User: What surface of the target does this minibinder cover? The target is the thiamine biosynthesis protein ThiS from Pseudomonadota, and the binder has 89 residues.

Target: MRVIFKLYASLGQYLPAEAEDHQVALKVAEGTSPAQLLEQQGVPQAEVHLVLVNGVFIPPGQRNQPLTEGDELAVWPAVAGG

Starting binder: SNLVKLLSEKEKIKLAAELMKEVEVEIYKNYINKKAAEEFADFLGSVAVRAIRNKKYEKFIELLEELIKVIKDPKGFKKRRDFKKEIAQ

This is the structural model for those sequences.
Amino acid sequence: MRVIFKLYASLGQYLPAEAEDHQVALKVAEGTSPAQLLEQQGVPQAEVHLVLVNGVFIPPGQRNQPLTEGDELAVWPAVAGG
Amino acid sequence: SNLVKLLSEKEKIKLAAELMKEVEVEIYKNYINKKAAEEFADFLGSVAVRAIRNKKYEKFIELLEELIKVIKDPKGFKKRRDFKKEIAQ
């Protein structure tokens, strides 16, 4: 399945080289969750703070629920204290 | 260029407050599930308090500007109608 993966602020360092404008289109296994995708892309869990899927906030306890085809995953680090 | 850097501390705080109000409007406008909207607004409120306490006004303003764009017009492959169905969960 295909997802748009967006990393903002300091997390931009984990984007692959082909990424542009804070985002990249990724092909991932069916049923991949936000937490799994972040792990696969090498984003440390401790640096993940705010997560939106299609503009909808995903609380920390719900980040293991699967994404679907065409989803947009947007992730930010903590503003203060890193 | 980032014109926010030219603002005084007082002007940055005012801008952050104005943007925070706009983000909250967009959250409640675009979320059908009222509890989900309140949960996001509450989480964002805690982010704001921490950002102000640590004087990270510029970074917080950037976050709010990015959030407005992501909430109002998500750039995923899905149509706008499908996006609203997903919010209803």

Reply: It covers a set of strands bearing aromatic and aliphatic side chains, along with neighbouring loops and part of the C-terminal tail. The binder meets this surface mainly with its third, fourth and fifth helices. All structures and effects on binding here are computed by a model, not measured.

User: What does E to R at binder position 66 do?

Reply: Predicted affinity decreases sharply, so the starting design remains the incumbent, the best so far. In the fourth helix, E66 lies against target Y8 and W76 and hydrogen-bonds to W76. The arginine mutant cannot be placed reliably, which suggests that a long, positive side chain suits this aromatic site poorly.

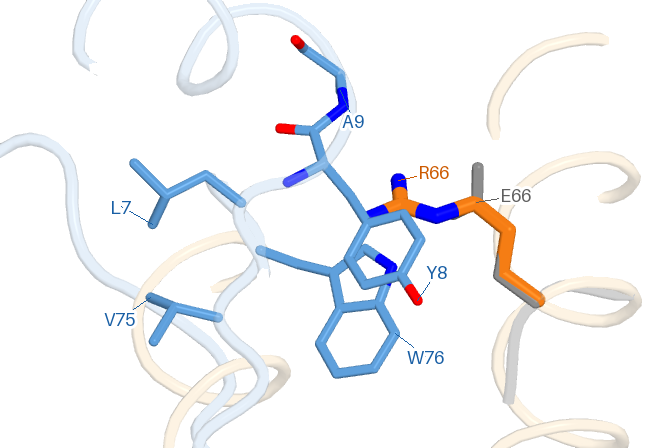
E to R at position 66, overlaid on the earlier pose near target Y8 and W76, with the old side chain gray, the new one orange and target residues blue. The close-ups each come from a single predicted structure, whose polar contacts are dashed; the text follows the consensus of the predictions, so the two can differ.

User: And F to V at position 43?

Reply: This mutant comes out behind in the prediction. From the third helix, F43 reaches target H49, L50 and F57. Valine keeps L50 and F57 but loses H49, and the binder shifts. New contacts elsewhere with target V79 and L50 apparently do not make up for the ring.

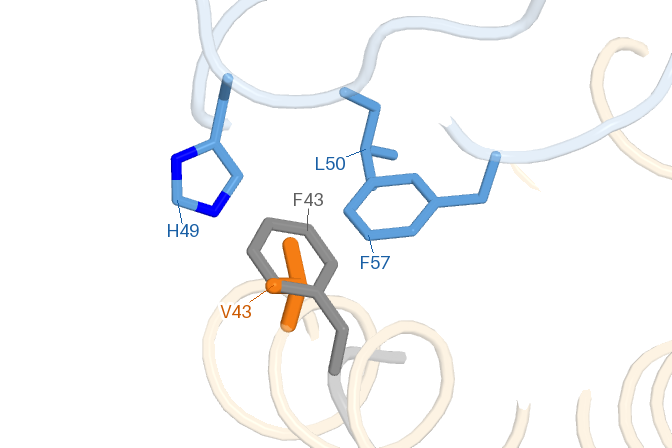
F to V at position 43, beside target H49, L50 and F57.

User: How about G to I at position 76?

Reply: It outperforms the starting design in silico and becomes the incumbent. The glycine, in the fifth helix, offers a backbone hydrogen bond to target E72, whereas isoleucine rests against target N54 and E72. The pose shifts: binder Y31 gains packing with target G55, binder E39 meets target F57, and the backbone of binder K79 bonds to target N54, though binder L67 leaves target L52. The added surface and the reseating may both help.

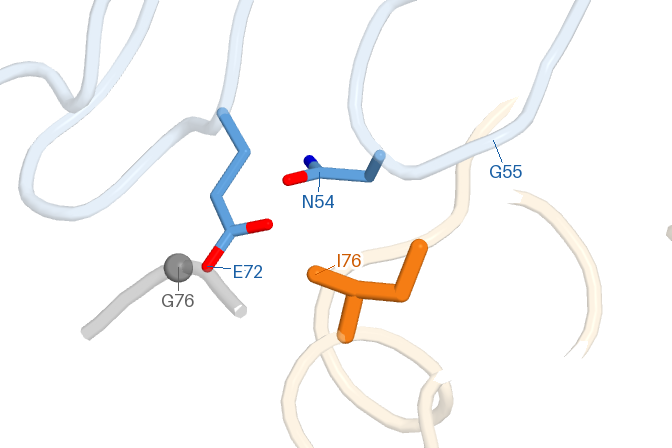
G to I at position 76, with the old binder overlaid on the new pose near target N54, G55 and E72.

User: What if I to Q at 32, L to A at 63, E to D at 66 and R to E at 81 come together?

Reply: Predicted affinity decreases, and the set is dropped. Alanine only grazes target W76 and V79, which leucine covers, and the shorter aspartate loses the hydrogen bond to W76. Reversing the charge at loop position 81 removes a salt bridge to target D71 and a bond to the backbone of target P66. Position 32 loses a faint contact with target V56. No single loss can be blamed.

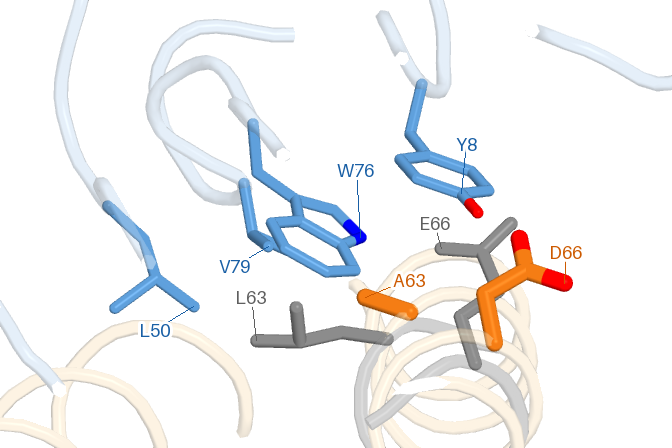
E to D at 66 and L to A at 63, with target Y8, L50, W76 and V79.

User: What about I to A at position 71?

Reply: The mutant falls far behind in the prediction. I71, in the fourth helix, only brushes target G55, and alanine makes no lasting contact. However, binder Y31 also loses its hydrogen bond and packing with G55, and binder E39 leaves target F57. The isoleucine may therefore support the residues around it.

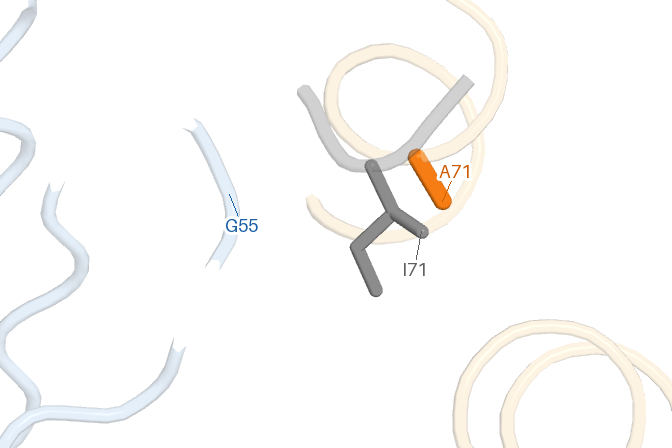
I to A at position 71, next to target G55.

User: And L to F at position 67?

Reply: It underperforms badly in silico. L67 sits in the fourth helix against target L50 and W76, and with phenylalanine no dependable binding arrangement emerges. A rigid ring is probably too bulky for that space.

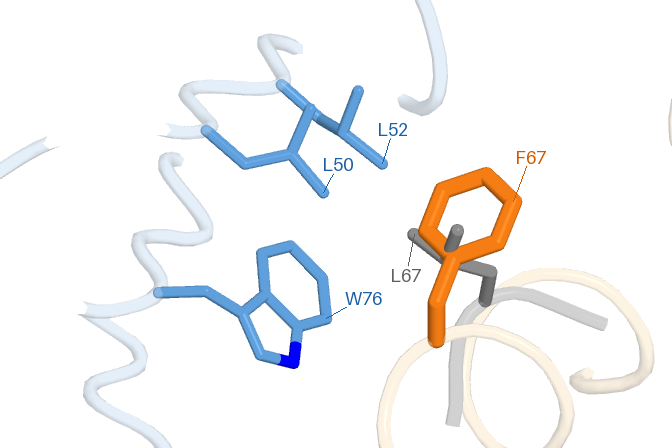
L to F at position 67, among target L50, L52 and W76.

User: What does E to Q at position 66 give?

Reply: Predicted affinity is essentially unchanged, and the incumbent keeps glutamate. Glutamine has similar reach, lies against target Y8 and W76, and preserves the hydrogen bond to W76. The negative charge itself thus seems dispensable.

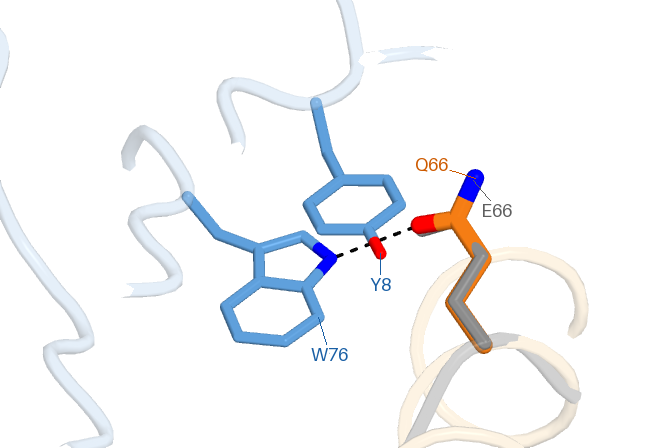
E to Q at position 66, beside target Y8 and W76.

User: How does a mutant fare with L to I at 63, E to F at 66, I to R at 76 and F to Y at 83?

Reply: It comes out far behind in the prediction. In the incumbent, these positions touch target Y8, W76, V79, N54 and E72, and the patch around V53 and I58. The mutant's placement is too uncertain for contacts to show which substitution does the harm.

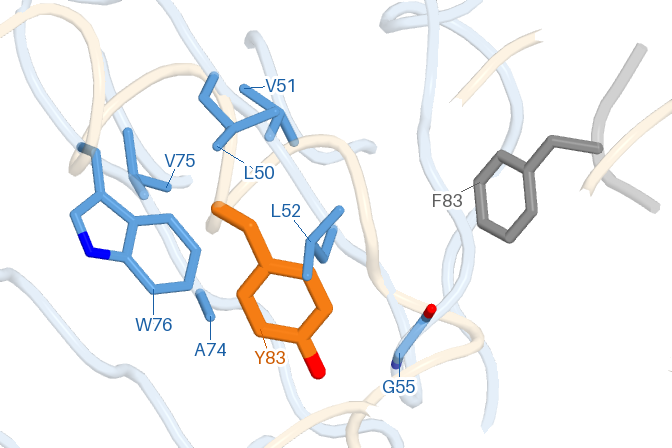
F to Y at position 83, overlaid on the earlier pose, with target L50, L52, G55 and W76.

User: And V to R at 47, E to I at 66, R to L at 80 and K to F at 84?

Reply: Predicted affinity decreases steeply, with no trustworthy pose. Arginine puts a charge where valine meets target V79. Isoleucine and leucine cannot supply the side-chain hydrogen bonds that binder E66 makes to target W76 and binder R80 to the backbone of target N54. Binder K84 only skims the target. These are possible causes, but none is isolated.

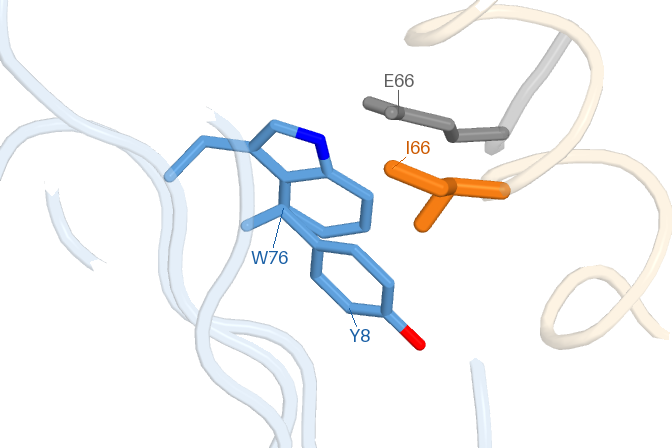
E to I at position 66, with target Y8 and W76.

User: What about A to L at 36, V to T at 47, L to I at 67 and F to Y at 83?

Reply: This mutant comes out ahead in the prediction, and all four substitutions enter the incumbent. Leucine reaches from the third helix to target F57 and P59, where alanine has no stable contact. T47 still meets target V79, and I67 still meets target L50 and W76. Loop residue Y83 keeps target V53 and I58, trading P34 and Q65 for V56. The new hydrophobic contact at 36 is a plausible contributor, but the gain belongs to the group.

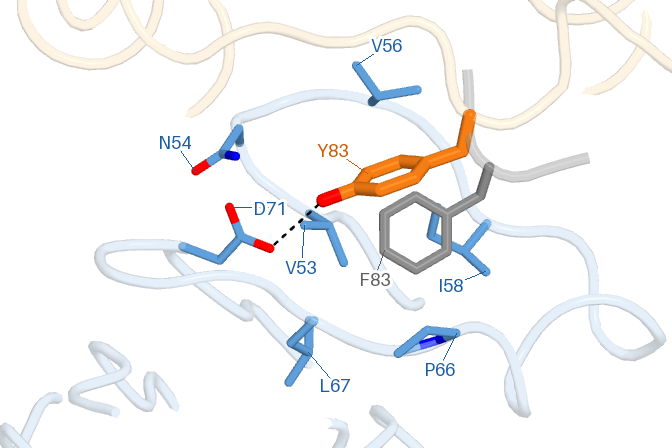
F to Y at position 83, near target V53, V56 and I58.

User: What happens with K to N at position 79?

Reply: The prediction is about level, so lysine stays. From the fifth helix it touches target N54, bonds to the backbone of G70 and forms a salt bridge with E72. Asparagine holds none of these, so they seem to add little net benefit, perhaps because water competes for such polar groups.

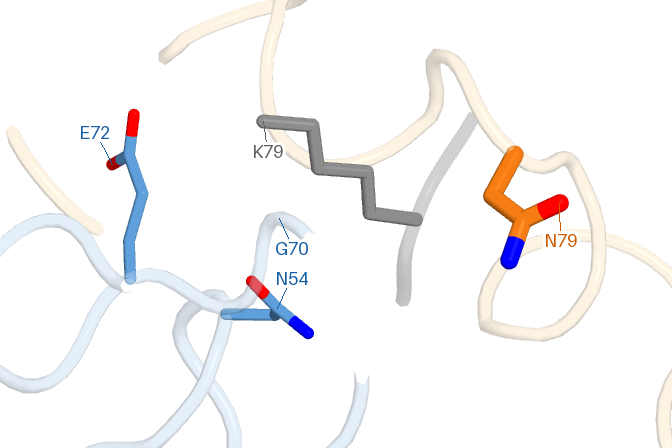
K to N at position 79, with target N54, G70 and E72.

User: And E to F at 66, I to L at 67, Y to F at 83 and I to L at 87?

Reply: The combination greatly underperforms in silico and has no reliable placement. Positions 67 and 83 return to their starting residues, and binder I87 has no regular contact with the target. Suspicion falls on F66, which cannot make glutamate's hydrogen bond to target W76, though it is not tested alone.

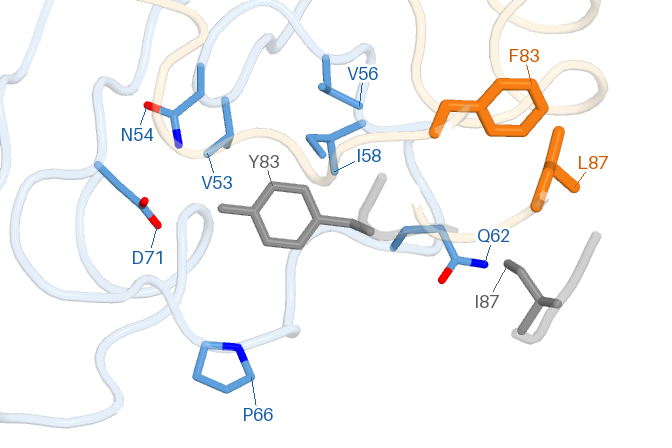
Y to F at 83 and I to L at 87, overlaid on the earlier pose near target V53, V56 and I58.

User: How about Y to H at position 31?

Reply: Predicted affinity decreases. This loop tyrosine lies on target V56 and hydrogen-bonds to the backbone of target G55 and F57. Histidine retains V56 and the F57 bond but loses the G55 bond, and binder I71 also leaves G55. The smaller ring probably cannot span the same stretch of backbone.

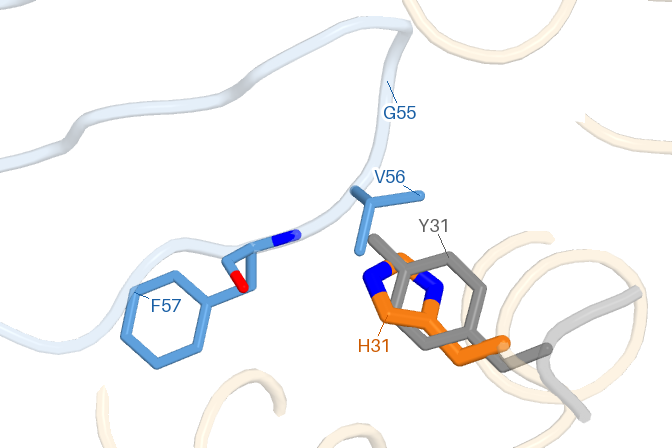
Y to H at position 31, along target G55, V56 and F57.

User: And F to H at position 40?

Reply: That mutant lands far behind in the prediction. F40, in the third helix, covers target L50, L52 and F57. Histidine reaches only F57, and binder L36 loses target F57 and P59. A smaller, polar ring appears to be a poor match for this hydrophobic patch.

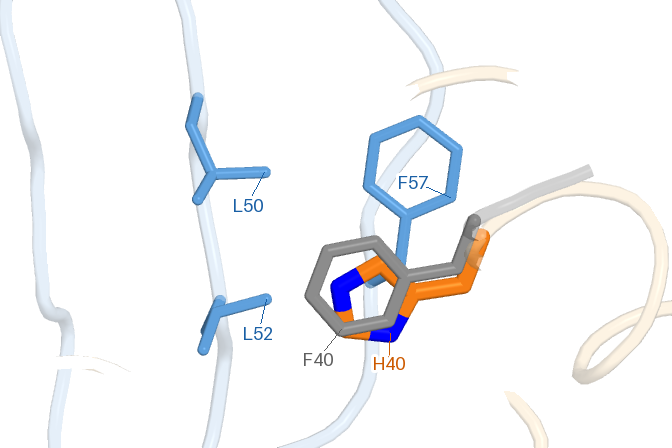
F to H at position 40, with target L50, L52 and F57.

User: What does Y to W at position 31 do?

Reply: It brings a large decrease in predicted affinity. Tryptophan rests against target V56 and F57, but the backbone hydrogen bonds to G55 and F57 are gone. Since histidine keeps part of that bonding and suffers less, the bonds seem to matter more than ring area.

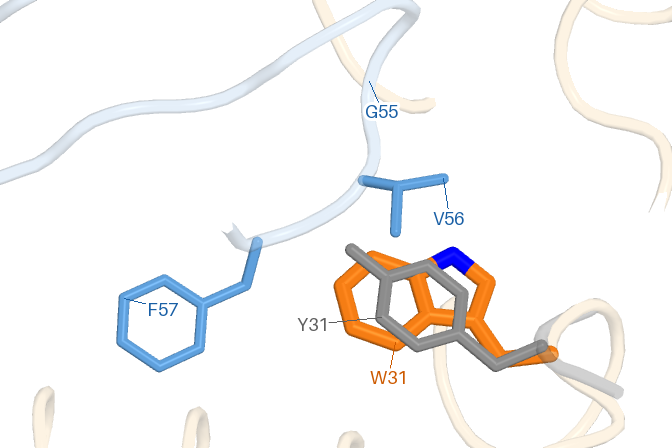
Y to W at position 31, beside target G55, V56 and F57.

User: And I to W at position 67?

Reply: It underperforms by a wide margin in silico. Tryptophan still touches target L50 and W76, but binder E39, V70 and I71 lose target F57, L52 and G55, respectively. The large ring may prop the surfaces apart, which would also fit the phenylalanine result here.

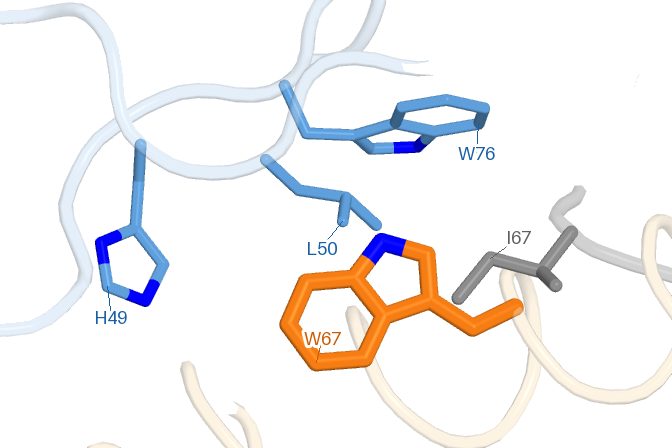
I to W at position 67, near target H49, L50 and W76.

User: What about K to R at 59, L to F at 63, E to D at 66 and K to R at 84?

Reply: The mutant roughly ties in the prediction, and the incumbent stands. R59 bonds to the backbone of target A78 and V79, where lysine only grazes V79, and F63 adds target H49 and L50 to leucine's W76 and V79. However, D66 lacks the hydrogen bond to target W76, and binder L36 leaves target F57. Position 84 stays disengaged. Gains and losses may cancel.

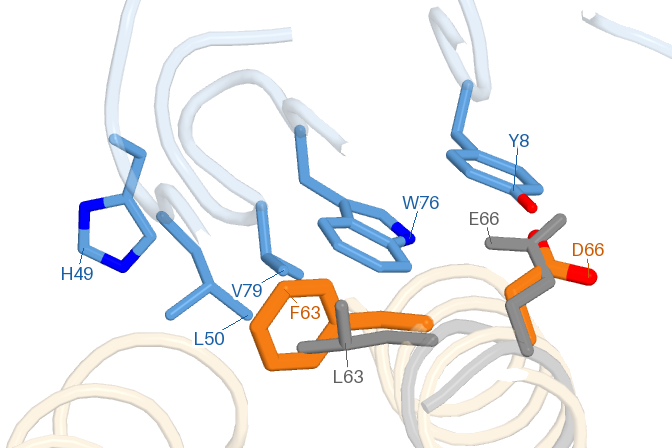
L to F at 63 and E to D at 66, with target Y8, H49, L50, W76 and V79.

User: How does L to Q at position 36 fare?

Reply: It comes out behind in the prediction. Glutamine gives up leucine's contacts with target F57 and P59, and binder F60 loses target V79. This supports the idea that a nonpolar side chain at 36 is useful against those rings.

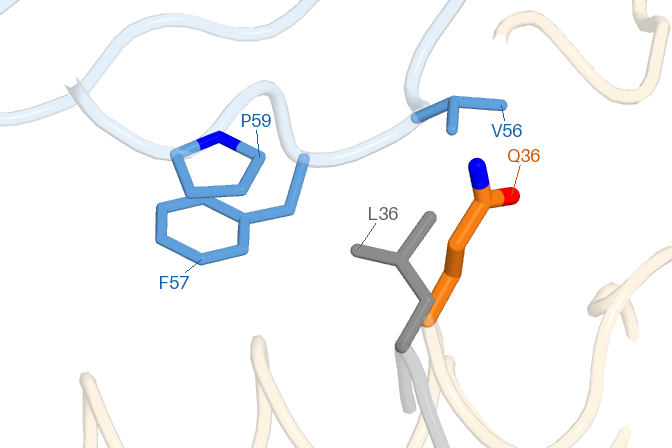
L to Q at position 36, near target V56, F57 and P59.

User: And K to L at 59, F to A at 60, L to S at 63 and E to K at 66?

Reply: Predicted affinity decreases greatly, and the pose is uncertain. Alanine and serine remove bulk that covers target V79 and W76, while lysine brings a positive charge to the site facing target Y8 and W76. That echoes arginine at 66, but the effects cannot be separated.

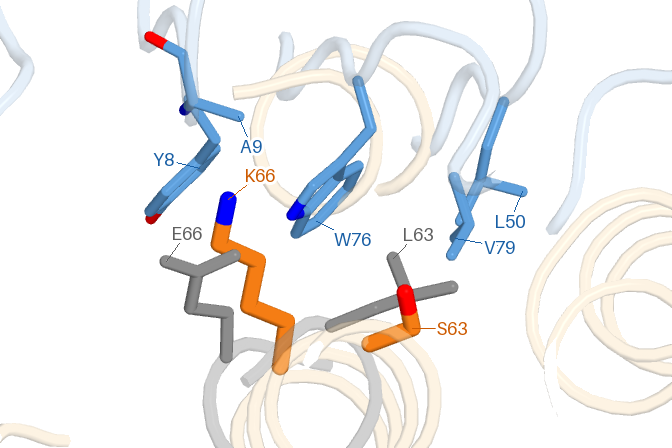
L to S at 63 and E to K at 66, overlaid on the earlier pose near target Y8, W76 and V79.

User: Which design is best overall?

Reply: The incumbent, which comes out far ahead of the start in the prediction and has a confidently modelled interface. It carries G to I at 76, A to L at 36, V to T at 47, L to I at 67 and F to Y at 83.

Final binder: SNLVKLLSEKEKIKLAAELMKEVEVEIYKNYINKKLAEEFADFLGSTAVRAIRNKKYEKFIELLEEIIKVIKDPKIFKKRRDYKKEIAQ

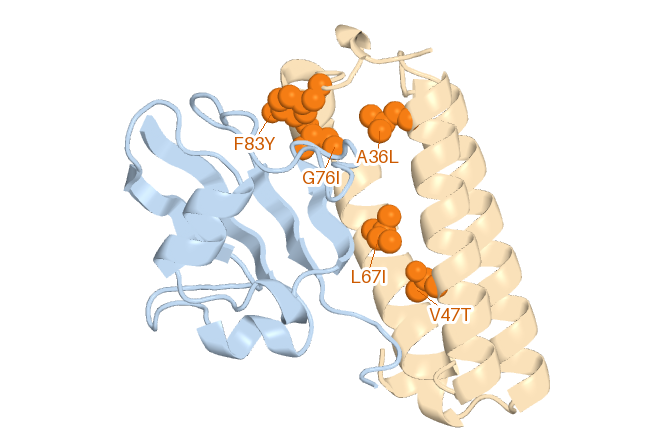
The final complex, with the target pale blue, the binder pale orange and side chains that differ from the start as orange spheres.

User: So what does this target want from a binder?

Reply: The predictions favor hydrophobic cover for target L50, L52, F57 and W76: phenylalanines at binder positions 40 and 43, leucine at 36, and a medium aliphatic residue, isoleucine or leucine, at 67. They also favor isoleucine at 76, against target N54, and at 71, where it seems to support nearby contacts.

Among polar contacts, they favor tyrosine at 31, bonded to the backbone of target G55 and F57, and glutamate or glutamine at 66, bonded to target W76. Position 79 tolerates asparagine despite losing its salt bridge.

The choices to avoid, according to the predictions, are large rings at 67, arginine at 66, histidine or tryptophan at 31, polar replacements at 36 and 40, and smaller side chains at 43 and 71. Lysine or hydrophobic residues at 66 and small residues at 63 also look unfavorable, though that evidence comes only from combined substitutions.